The target is a Maribacter protein of the BLUF family (sensors of blue light using FAD): MKTVLYISEALHTFTAQELKELSFSSTLKNKAKGISGYLYYKDKHFLQYVEGDEQYINELINTIKTDPRHRFIMAIEENSLDDRRFPDWGMKSIAEVMFNNSVVETTIIKTLTLFKENNLTLSASSKSQLFRLMDELSVSVQA

The starting design is a 63-residue minibinder: STIDDLRDLIEELRSSATIARSIAERVKAEGASDKAQRRAALRLKSIEAQISILEEALRKLQQ

The predicted pose of the binder on its target:
Amino acid sequence: MKTVLYISEALHTFTAQELKELSFSSTLKNKAKGISGYLYYKDKHFLQYVEGDEQYINELINTIKTDPRHRFIMAIEENSLDDRRFPDWGMKSIAEVMFNNSVVETTIIKTLTLFKENNLTLSASSKSQLFRLMDELSVSVQA
Amino acid sequence: STIDDLRDLIEELRSSATIARSIAERVKAEGASDKAQRRAALRLKSIEAQISILEEALRKLQQ
Repeated sequence: MKTVLYISEALHTFTAQELKELSFSSTLKNKAKGISGYLYYKDKHFLQYVEGDEQYINELINTIKTDPRHRFIMAIEENSLDDRRFPDWGMKSIAEVMFNNSVVETTIIKTLTLFKENNLTLSASSKSQLFRLMDELSVSVQA
Repeated sequence: STIDDLRDLIEELRSSATIARSIAERVKAEGASDKAQRRAALRLKSIEAQISILEEALRKLQQ
């Protein structure tokens, strides 16, 4: 199963209502294609994690990259996931403020942005560790 | 600077790791549920992973 961790910057500040509508619309489209994941937004930055069939994931990433509402920063991918981390996408991905979990998402966004902006190559070990951070997030959302 | 910002974040995470390690040791010593022990261990491993990733970034910026 393919997984992608995707970081972008919104071109305007999204309101809570806009985020709710985006999350709902994305959940419906992704569910129809067997795509699950996690959506985070803070300070005009999106973190999106998606898991599913490689063909549908590739189509989704291409659509996201061409969306003019945000600027793509960076994505990393793996093709080794056996079981979904976020089988119940929509309801858990709307969390705008998760006081216990902002550190993980912030670290991921800052790290990938820093690597992209400085033209640094992310090691295979660090890429694997970034995906393992999604294990903690998945446990937190299920609690 | 970027390097100073990374160092500051790493130090914050190191402080958090010390607290998380103490919690993981305490829940194990007190015989807390398997679930509580796994969550404490996962929290510590998550902080350690974040430090490792940021240390790679710091090293590469200084090359």

The site is mostly helical. At one end, target residues Leu114, Phe115 and Leu120 form a hydrophobic patch beside Ser123 and Ser126. Thr107, Gln129, Leu130 and Leu133 line the middle, while Arg132, Asp135 and Glu136 make the other end charged. The binder lays its second helix along this surface.

Every structure here is modelled, and any gain, loss or lack of change in binding is a computed estimate rather than a measurement. Residues numbered above 100 belong to the target, and the rest to the binder. Each variant is made from, and compared with, the best design so far, called the parent sequence.

## Variant 1

The mutations are Thr18Ile, Gln50Arg and Ala57Leu. Thr18, in the first helix, has no lasting target contact. Gln50 hydrogen-bonds to Thr107 and touches Val104 and Leu133, while Ala57 rests on Phe115.

Predicted binding is stronger, and all three mutations enter the parent sequence. Leu57 reaches both Leu114 and Phe115, Arg50 lies against Thr107 and Leu133 without the hydrogen bond, and Ile18 stays out of the interface. Fuller coverage of the hydrophobic patch is a plausible cause, though no mutation is tested alone.

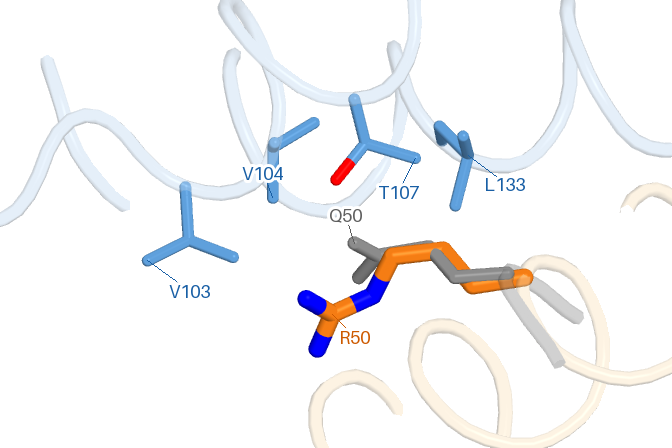
Gln50Arg near Val104, Thr107 and Leu133, with the old side chain in gray, the new one in orange and target residues in blue. Only one of the repeated predictions is pictured each time, with dashes for its possible hydrogen bonds; the text counts only contacts that most of the models share.

## Variant 2

Thr2Asn changes a first-helix contact with Leu114. Glu56Lys replaces a residue that touches Phe115 and hydrogen-bonds to Ser123, its backbone and Ser126.

Computed binding goes down sharply, and the binder cannot be placed reliably. Lysine cannot accept hydrogen bonds as a carboxylate does, which may explain the loss, although Asn2 could contribute.

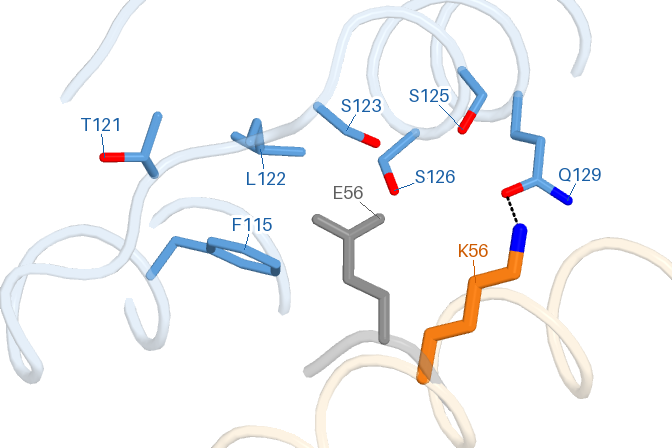
Glu56Lys beside target residues Phe115, Ser123 and Ser126.

## Variant 3

Ser46Tyr, Arg50Leu and Ile53Pro alter the middle of the binding helix. Ser46 hydrogen-bonds to Glu136, Arg50 contacts Thr107 and Leu133, and Ile53 sits among Ser126, Gln129 and Leu130.

This is expected to be a much weaker binder, with no dependable bound structure. Proline probably disrupts the helix, and tyrosine may be too bulky for the serine's place.

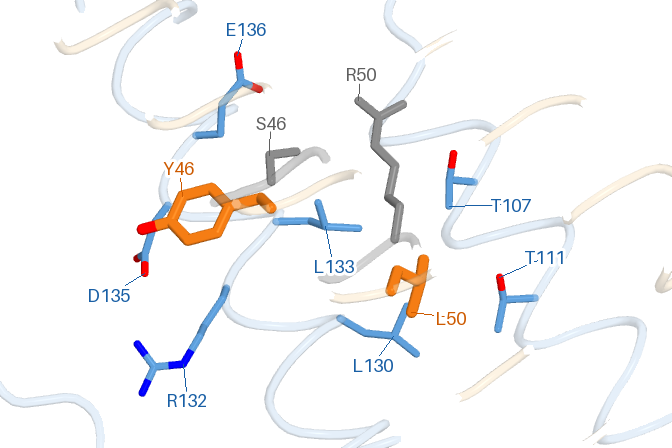
Ser46Tyr and Arg50Leu with target residues Thr107, Leu133 and Glu136.

## Variant 4

This variant combines Arg39Leu, Ser52Asn and Lys60Tyr. Arg39 grazes Val139 and Ala143, and Ser52 brushes Gln129. Lys60 lies on Leu120 and hydrogen-bonds to the Thr121 backbone.

The predicted effect is strongly negative. Leu39 settles against Val139 and Tyr60 keeps the Leu120 contact, but the backbone bond disappears and Leu61 comes off Leu120. A looser hold on this target loop may outweigh the contacts gained elsewhere.

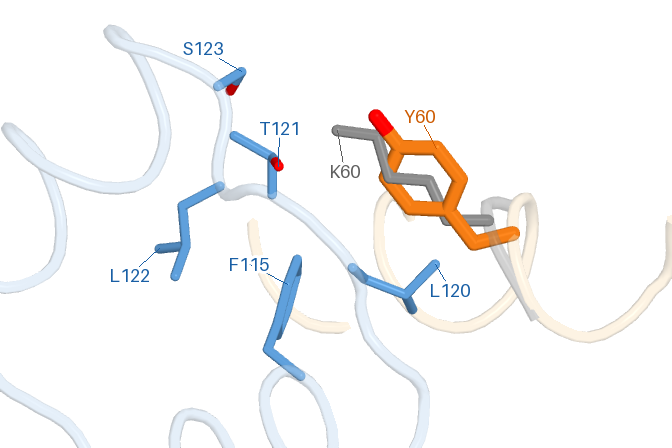
Lys60Tyr beside Phe115 and the target loop from Leu120 to Ser123.

## Variant 5

Ser46Arg replaces the hydrogen-bond partner of Glu136, Arg50Lys changes the contact with Thr107 and Leu133, and Ser52Val alters a glancing contact with Gln129.

Predicted binding is far weaker. Val52 packs against Gln129, but Arg46 only skims Glu136, forming no salt bridge, and Lys50 loses Leu133. Position 46 may be too close to the target for a long side chain, even one of complementary charge.

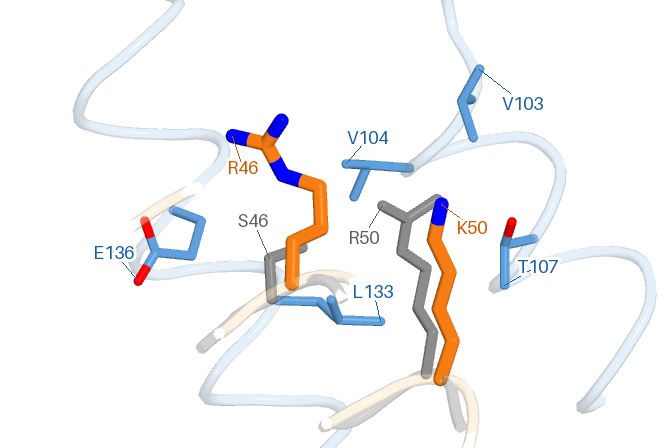
Ser46Arg and Arg50Lys near target residues Val104, Thr107, Leu133 and Glu136.

## Variant 6

Ile53Gln, Leu54Ala and Leu61Lys replace three hydrophobic residues. Ile53 contacts Ser126, Gln129 and Leu130, Leu54 just reaches Thr111, and Leu61 rests on Asn118 and Leu120.

Computed binding drops steeply, leaving the binder's position uncertain. Polar groups at 53 and 61 are probably costly to bury against the target's leucines.

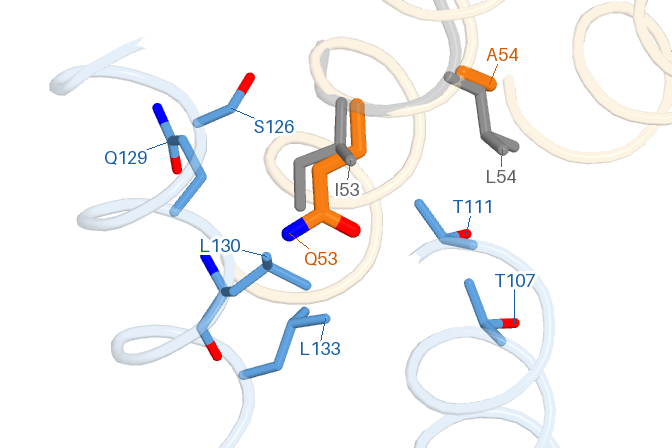
Ile53Gln and Leu54Ala, overlaid on the parent's pose, near target residues Thr111, Gln129 and Leu130.

## Variant 7

Arg39Leu, Leu42Ala and Leu61Arg affect both ends of the interface. Arg39 lightly touches Val139, Leu42 covers Asp135 and Val139, and Leu61 meets Asn118 and Leu120.

The result is expected to be a far weaker binder. Leu39 contacts Val139, but Ala42 hardly reaches the target, and Arg61 trades leucine's packing for a hydrogen bond to Asn118. The new contacts apparently cannot make up for the nonpolar surface lost.

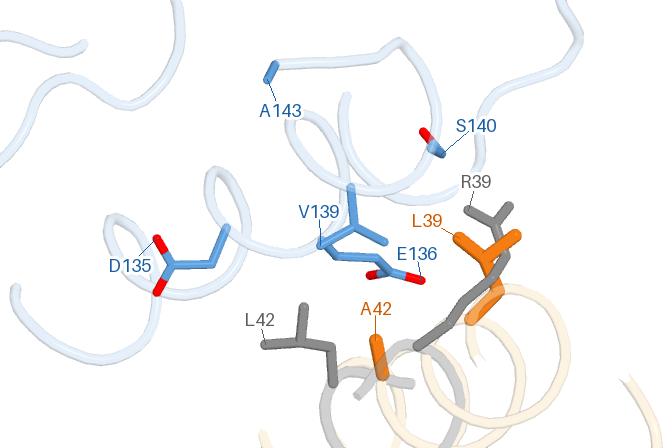
Leu42Ala and Arg39Leu facing target residues Asp135, Glu136, Val139 and Ala143.

## Variant 8

Here the mutations are Arg39Asp, Ala49Val and Lys60Leu. Arg39 sits at the edge of Val139, Ala49 touches Gln129, and Lys60 holds Leu120 and the Thr121 backbone.

Predicted binding is weaker. Val49 adds Leu133 and Leu60 adds Phe115, but Asp39 makes no stable contact, the Thr121 bond is gone, and Ile53 and Glu56 lose some packing. As with Tyr60, hydrophobic contact may be a poor substitute for lysine's hydrogen bond.

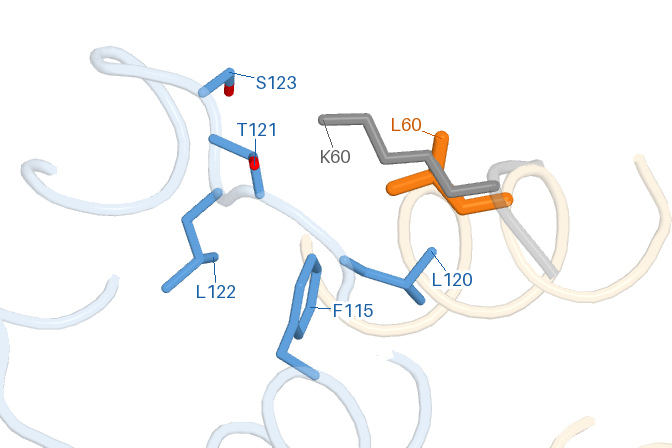
Lys60Leu with target residues Phe115, Leu120 and Thr121.

## Variant 9

Arg39Ala and Leu42Arg change the residues facing Val139, while Glu56Phe replaces the partner of Ser123 and Ser126.

The predicted effect is large and negative, and no trustworthy complex emerges. Phenylalanine cannot keep the hydrogen bonds to the serines, and arginine may cover Val139 less well than leucine.

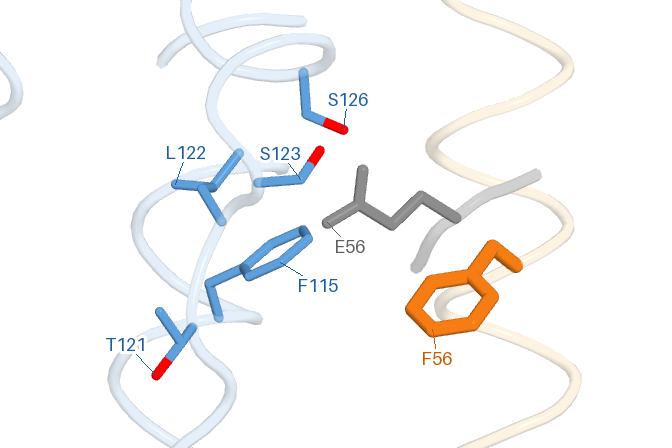
Glu56Phe near target residues Phe115, Ser123 and Ser126.

## Variant 10

Ser52Glu alters the light contact with Gln129, Glu56Gln the carboxylate bonded to the serines, and Leu61Val the packing against Asn118 and Leu120.

Computed binding goes down a long way, and the bound arrangement is unresolved. Glutamine has nearly glutamate's shape, so the charge at 56 may matter, but either accompanying mutation could also be responsible.

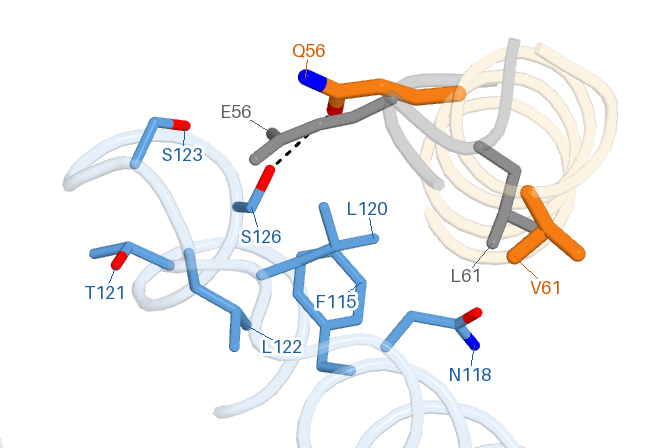
Glu56Gln and Leu61Val with target residues Asn118, Leu120, Ser123 and Ser126.

## Variant 11

Ile53Val shortens the side chain among Ser126, Gln129 and Leu130. It comes with Glu56Ser, opposite the target's serines, and Leu61Tyr, opposite Asn118 and Leu120.

Predicted binding is much weaker, with no reliable contacts to inspect. Ser56 is probably too short to reproduce glutamate's hydrogen bonds, though the three effects cannot be separated.

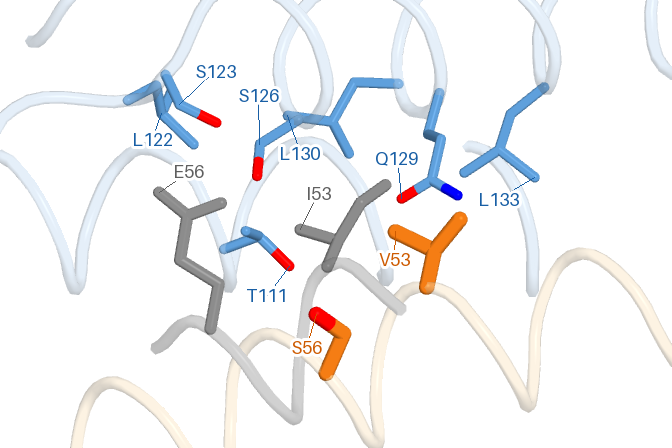
Ile53Val and Glu56Ser near target residues Ser123, Ser126, Gln129 and Leu130.

## Variant 12

Ile53His changes the central contact with Ser126, Gln129 and Leu130, and Leu61Val the outer one with Asn118 and Leu120.

The pair has a strongly negative predicted effect, and the binder finds no well-defined position. A polar ring may fit badly against Leu130, while valine may fall short of Leu120.

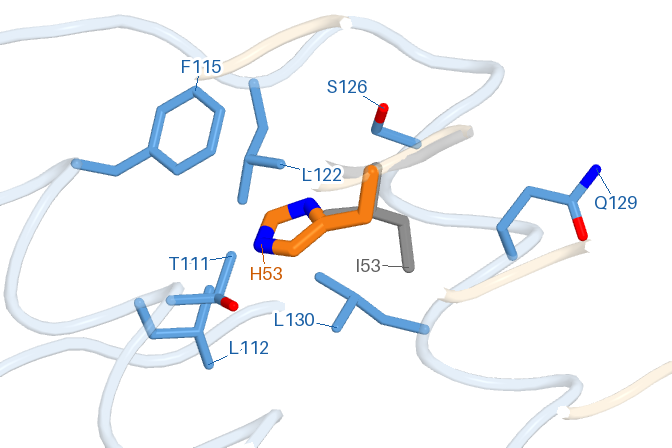
Ile53His, overlaid on the parent's pose, among target residues Thr111, Ser126, Gln129 and Leu130.

## Variant 13

Leu42Met changes the contact with Asp135 and Val139. Ile53Trp and Glu56Tyr put aromatic rings where the parent meets Leu130 and the serines, respectively.

This variant is expected to bind far more weakly, and its placement is uncertain. Crowding at 53 and loss of the carboxylate at 56 are both likely causes.

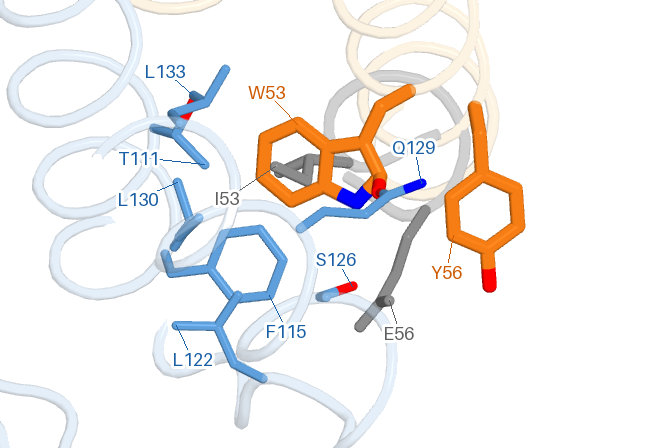
Ile53Trp and Glu56Tyr with target residues Phe115, Ser126, Gln129 and Leu130.

## Variant 14

Ala49Asp and Ile53Val sit one helical turn apart. Both original residues touch Gln129, and Ile53 also meets Ser126 and Leu130.

Computed binding goes up, and both mutations join the parent sequence. Asp49 keeps Gln129 and forms a salt bridge with Arg132, a plausible source of the gain, although binder Lys45 now lies near that same positive charge. Val53 retains isoleucine's partners, which suggests that variant 11 suffers mainly from its other mutations.

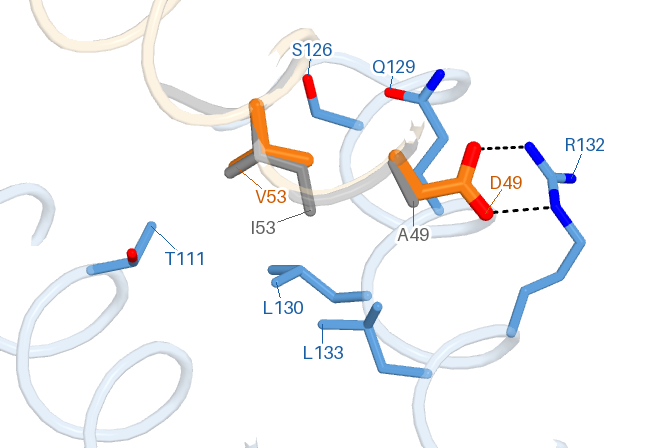
Ile53Val and Ala49Asp beside target residues Ser126, Gln129, Leu130 and Arg132.

## Variant 15

The mutations are Thr2Val, Leu42Ile and Lys45Gln. In the current parent, Thr2 touches Leu114, Leu42 touches Val139, and Lys45 lies against Arg132.

The predicted effect is positive, so all three are carried forward. Val2 keeps Leu114, Ile42 shifts to Asp135 and Glu136, and Gln45 contacts Arg132 without a like charge. Arg43 and Arg50 gain salt bridges to Glu136, and Arg39 settles onto Val139. Reduced repulsion and a more hydrophobic partner for Leu114 may both help.

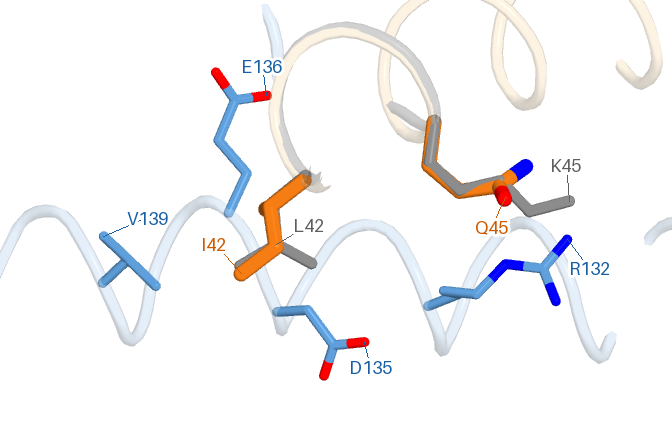
Leu42Ile and Lys45Gln facing target residues Arg132, Asp135, Glu136 and Val139.

## Variant 16

Ile42Asn and Leu61Gln introduce amides at opposite ends, where Ile42 contacts Asp135 and Glu136 and Leu61 contacts Asn118 and Leu120.

Predicted binding is far weaker, and the complex cannot be modelled with confidence. At least one of these positions seems to need nonpolar packing, despite having polar neighbours.

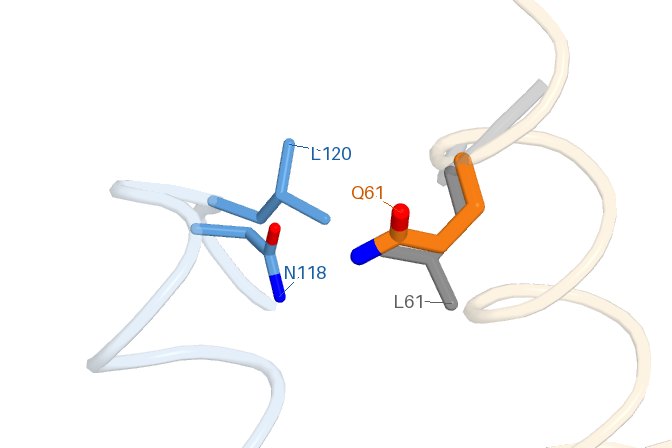
Leu61Gln beside target residues Asn118 and Leu120.

## Variant 17

Ser52Val replaces a serine that now hydrogen-bonds to Gln129, and Leu61Val shortens the residue on Asn118 and Leu120.

Computed binding falls substantially. Val52 touches Gln129 without the hydrogen bond, Val61 scarcely reaches its partners, and Val2 loses Leu114. Reach may matter as much as hydrophobicity at 61, though the missing hydroxyl at 52 could also count.

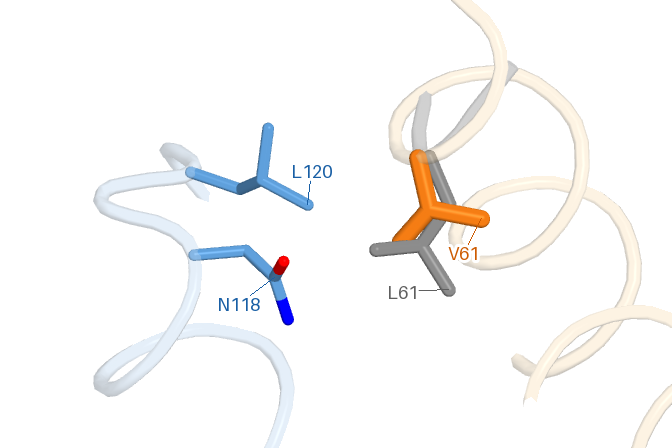
Leu61Val with target residues Asn118 and Leu120.

## Variant 18

Arg43Asn, Ser46Ala and Arg50Asn all change partners of Glu136. The arginines form salt bridges with it, and the serine donates a hydrogen bond.

The variant is expected to be a much weaker binder. Ala46 still touches Glu136, Asn43 grazes it, and Asn50 keeps Thr107 and Leu133, while Gln45 leaves Arg132. Stripping Glu136 of its polar bonds to the binder is the likely cost.

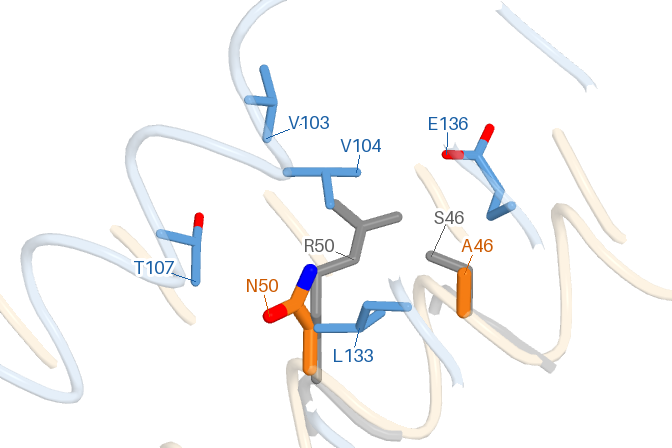
Arg50Asn and Ser46Ala near target residues Thr107, Leu133 and Glu136.

## Variant 19

Arg50Lys changes a salt-bridge partner of Glu136, Glu56Arg reverses the charge facing Ser123 and Ser126, and Leu61Glu replaces the contact with Asn118 and Leu120.

The predicted effect is heavily negative, with no clear binding mode. Arginine cannot take over glutamate's role as an acceptor, and a carboxylate probably sits poorly against Leu120.

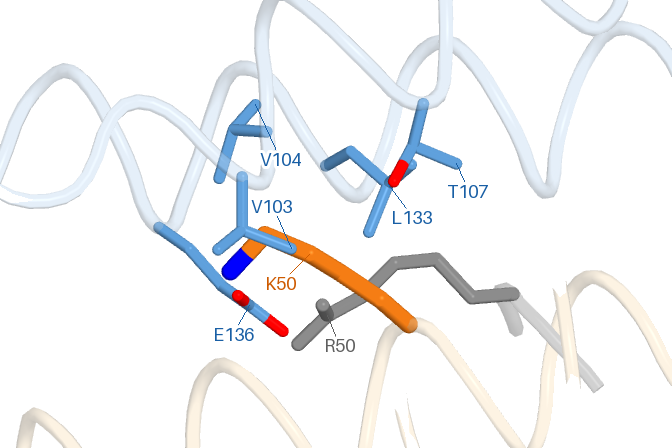
Arg50Lys with target residues Thr107, Leu133 and Glu136.

## The resulting design

Variant 15 is the best overall, with much stronger predicted binding than the start and a confidently modelled interface. It carries Thr2Val, Thr18Ile, Leu42Ile, Lys45Gln, Ala49Asp, Gln50Arg, Ile53Val and Ala57Leu.

Its sequence is: SVIDDLRDLIEELRSSAIIARSIAERVKAEGASDKAQRRAAIRLQSIEDRISVLEELLRKLQQ

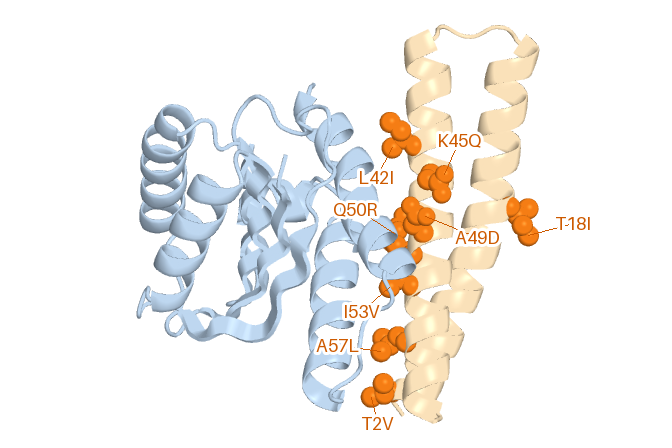
The whole final complex, with the target in pale blue, the binder in pale orange and side chains that differ from the start as orange spheres.

Because mutations always come in groups here, preferences at single positions are inferences. The predictions favor a helix whose chemistry follows the site. At the hydrophobic end, that means leucines at 57 and 61 covering Leu114, Phe115 and Leu120, with Val2 alongside. Glu56 supplies a carboxylate for Ser123 and Ser126, and Lys60 a donor for the Thr121 backbone. In the middle, they favor a compact aliphatic residue, valine or isoleucine, at 53, and serine at 52 for Gln129.

At the charged end, the predictions favor Asp49 and a neutral Gln45 beside Arg132, with Arg43, a small Ser46 and Arg50 around Glu136, and isoleucine or leucine at 42. They disfavor every tested combination that replaces Glu56, Lys60, Leu61, Ser46 or Ser52, puts proline or a polar or aromatic residue at 53, or makes position 42 small or polar.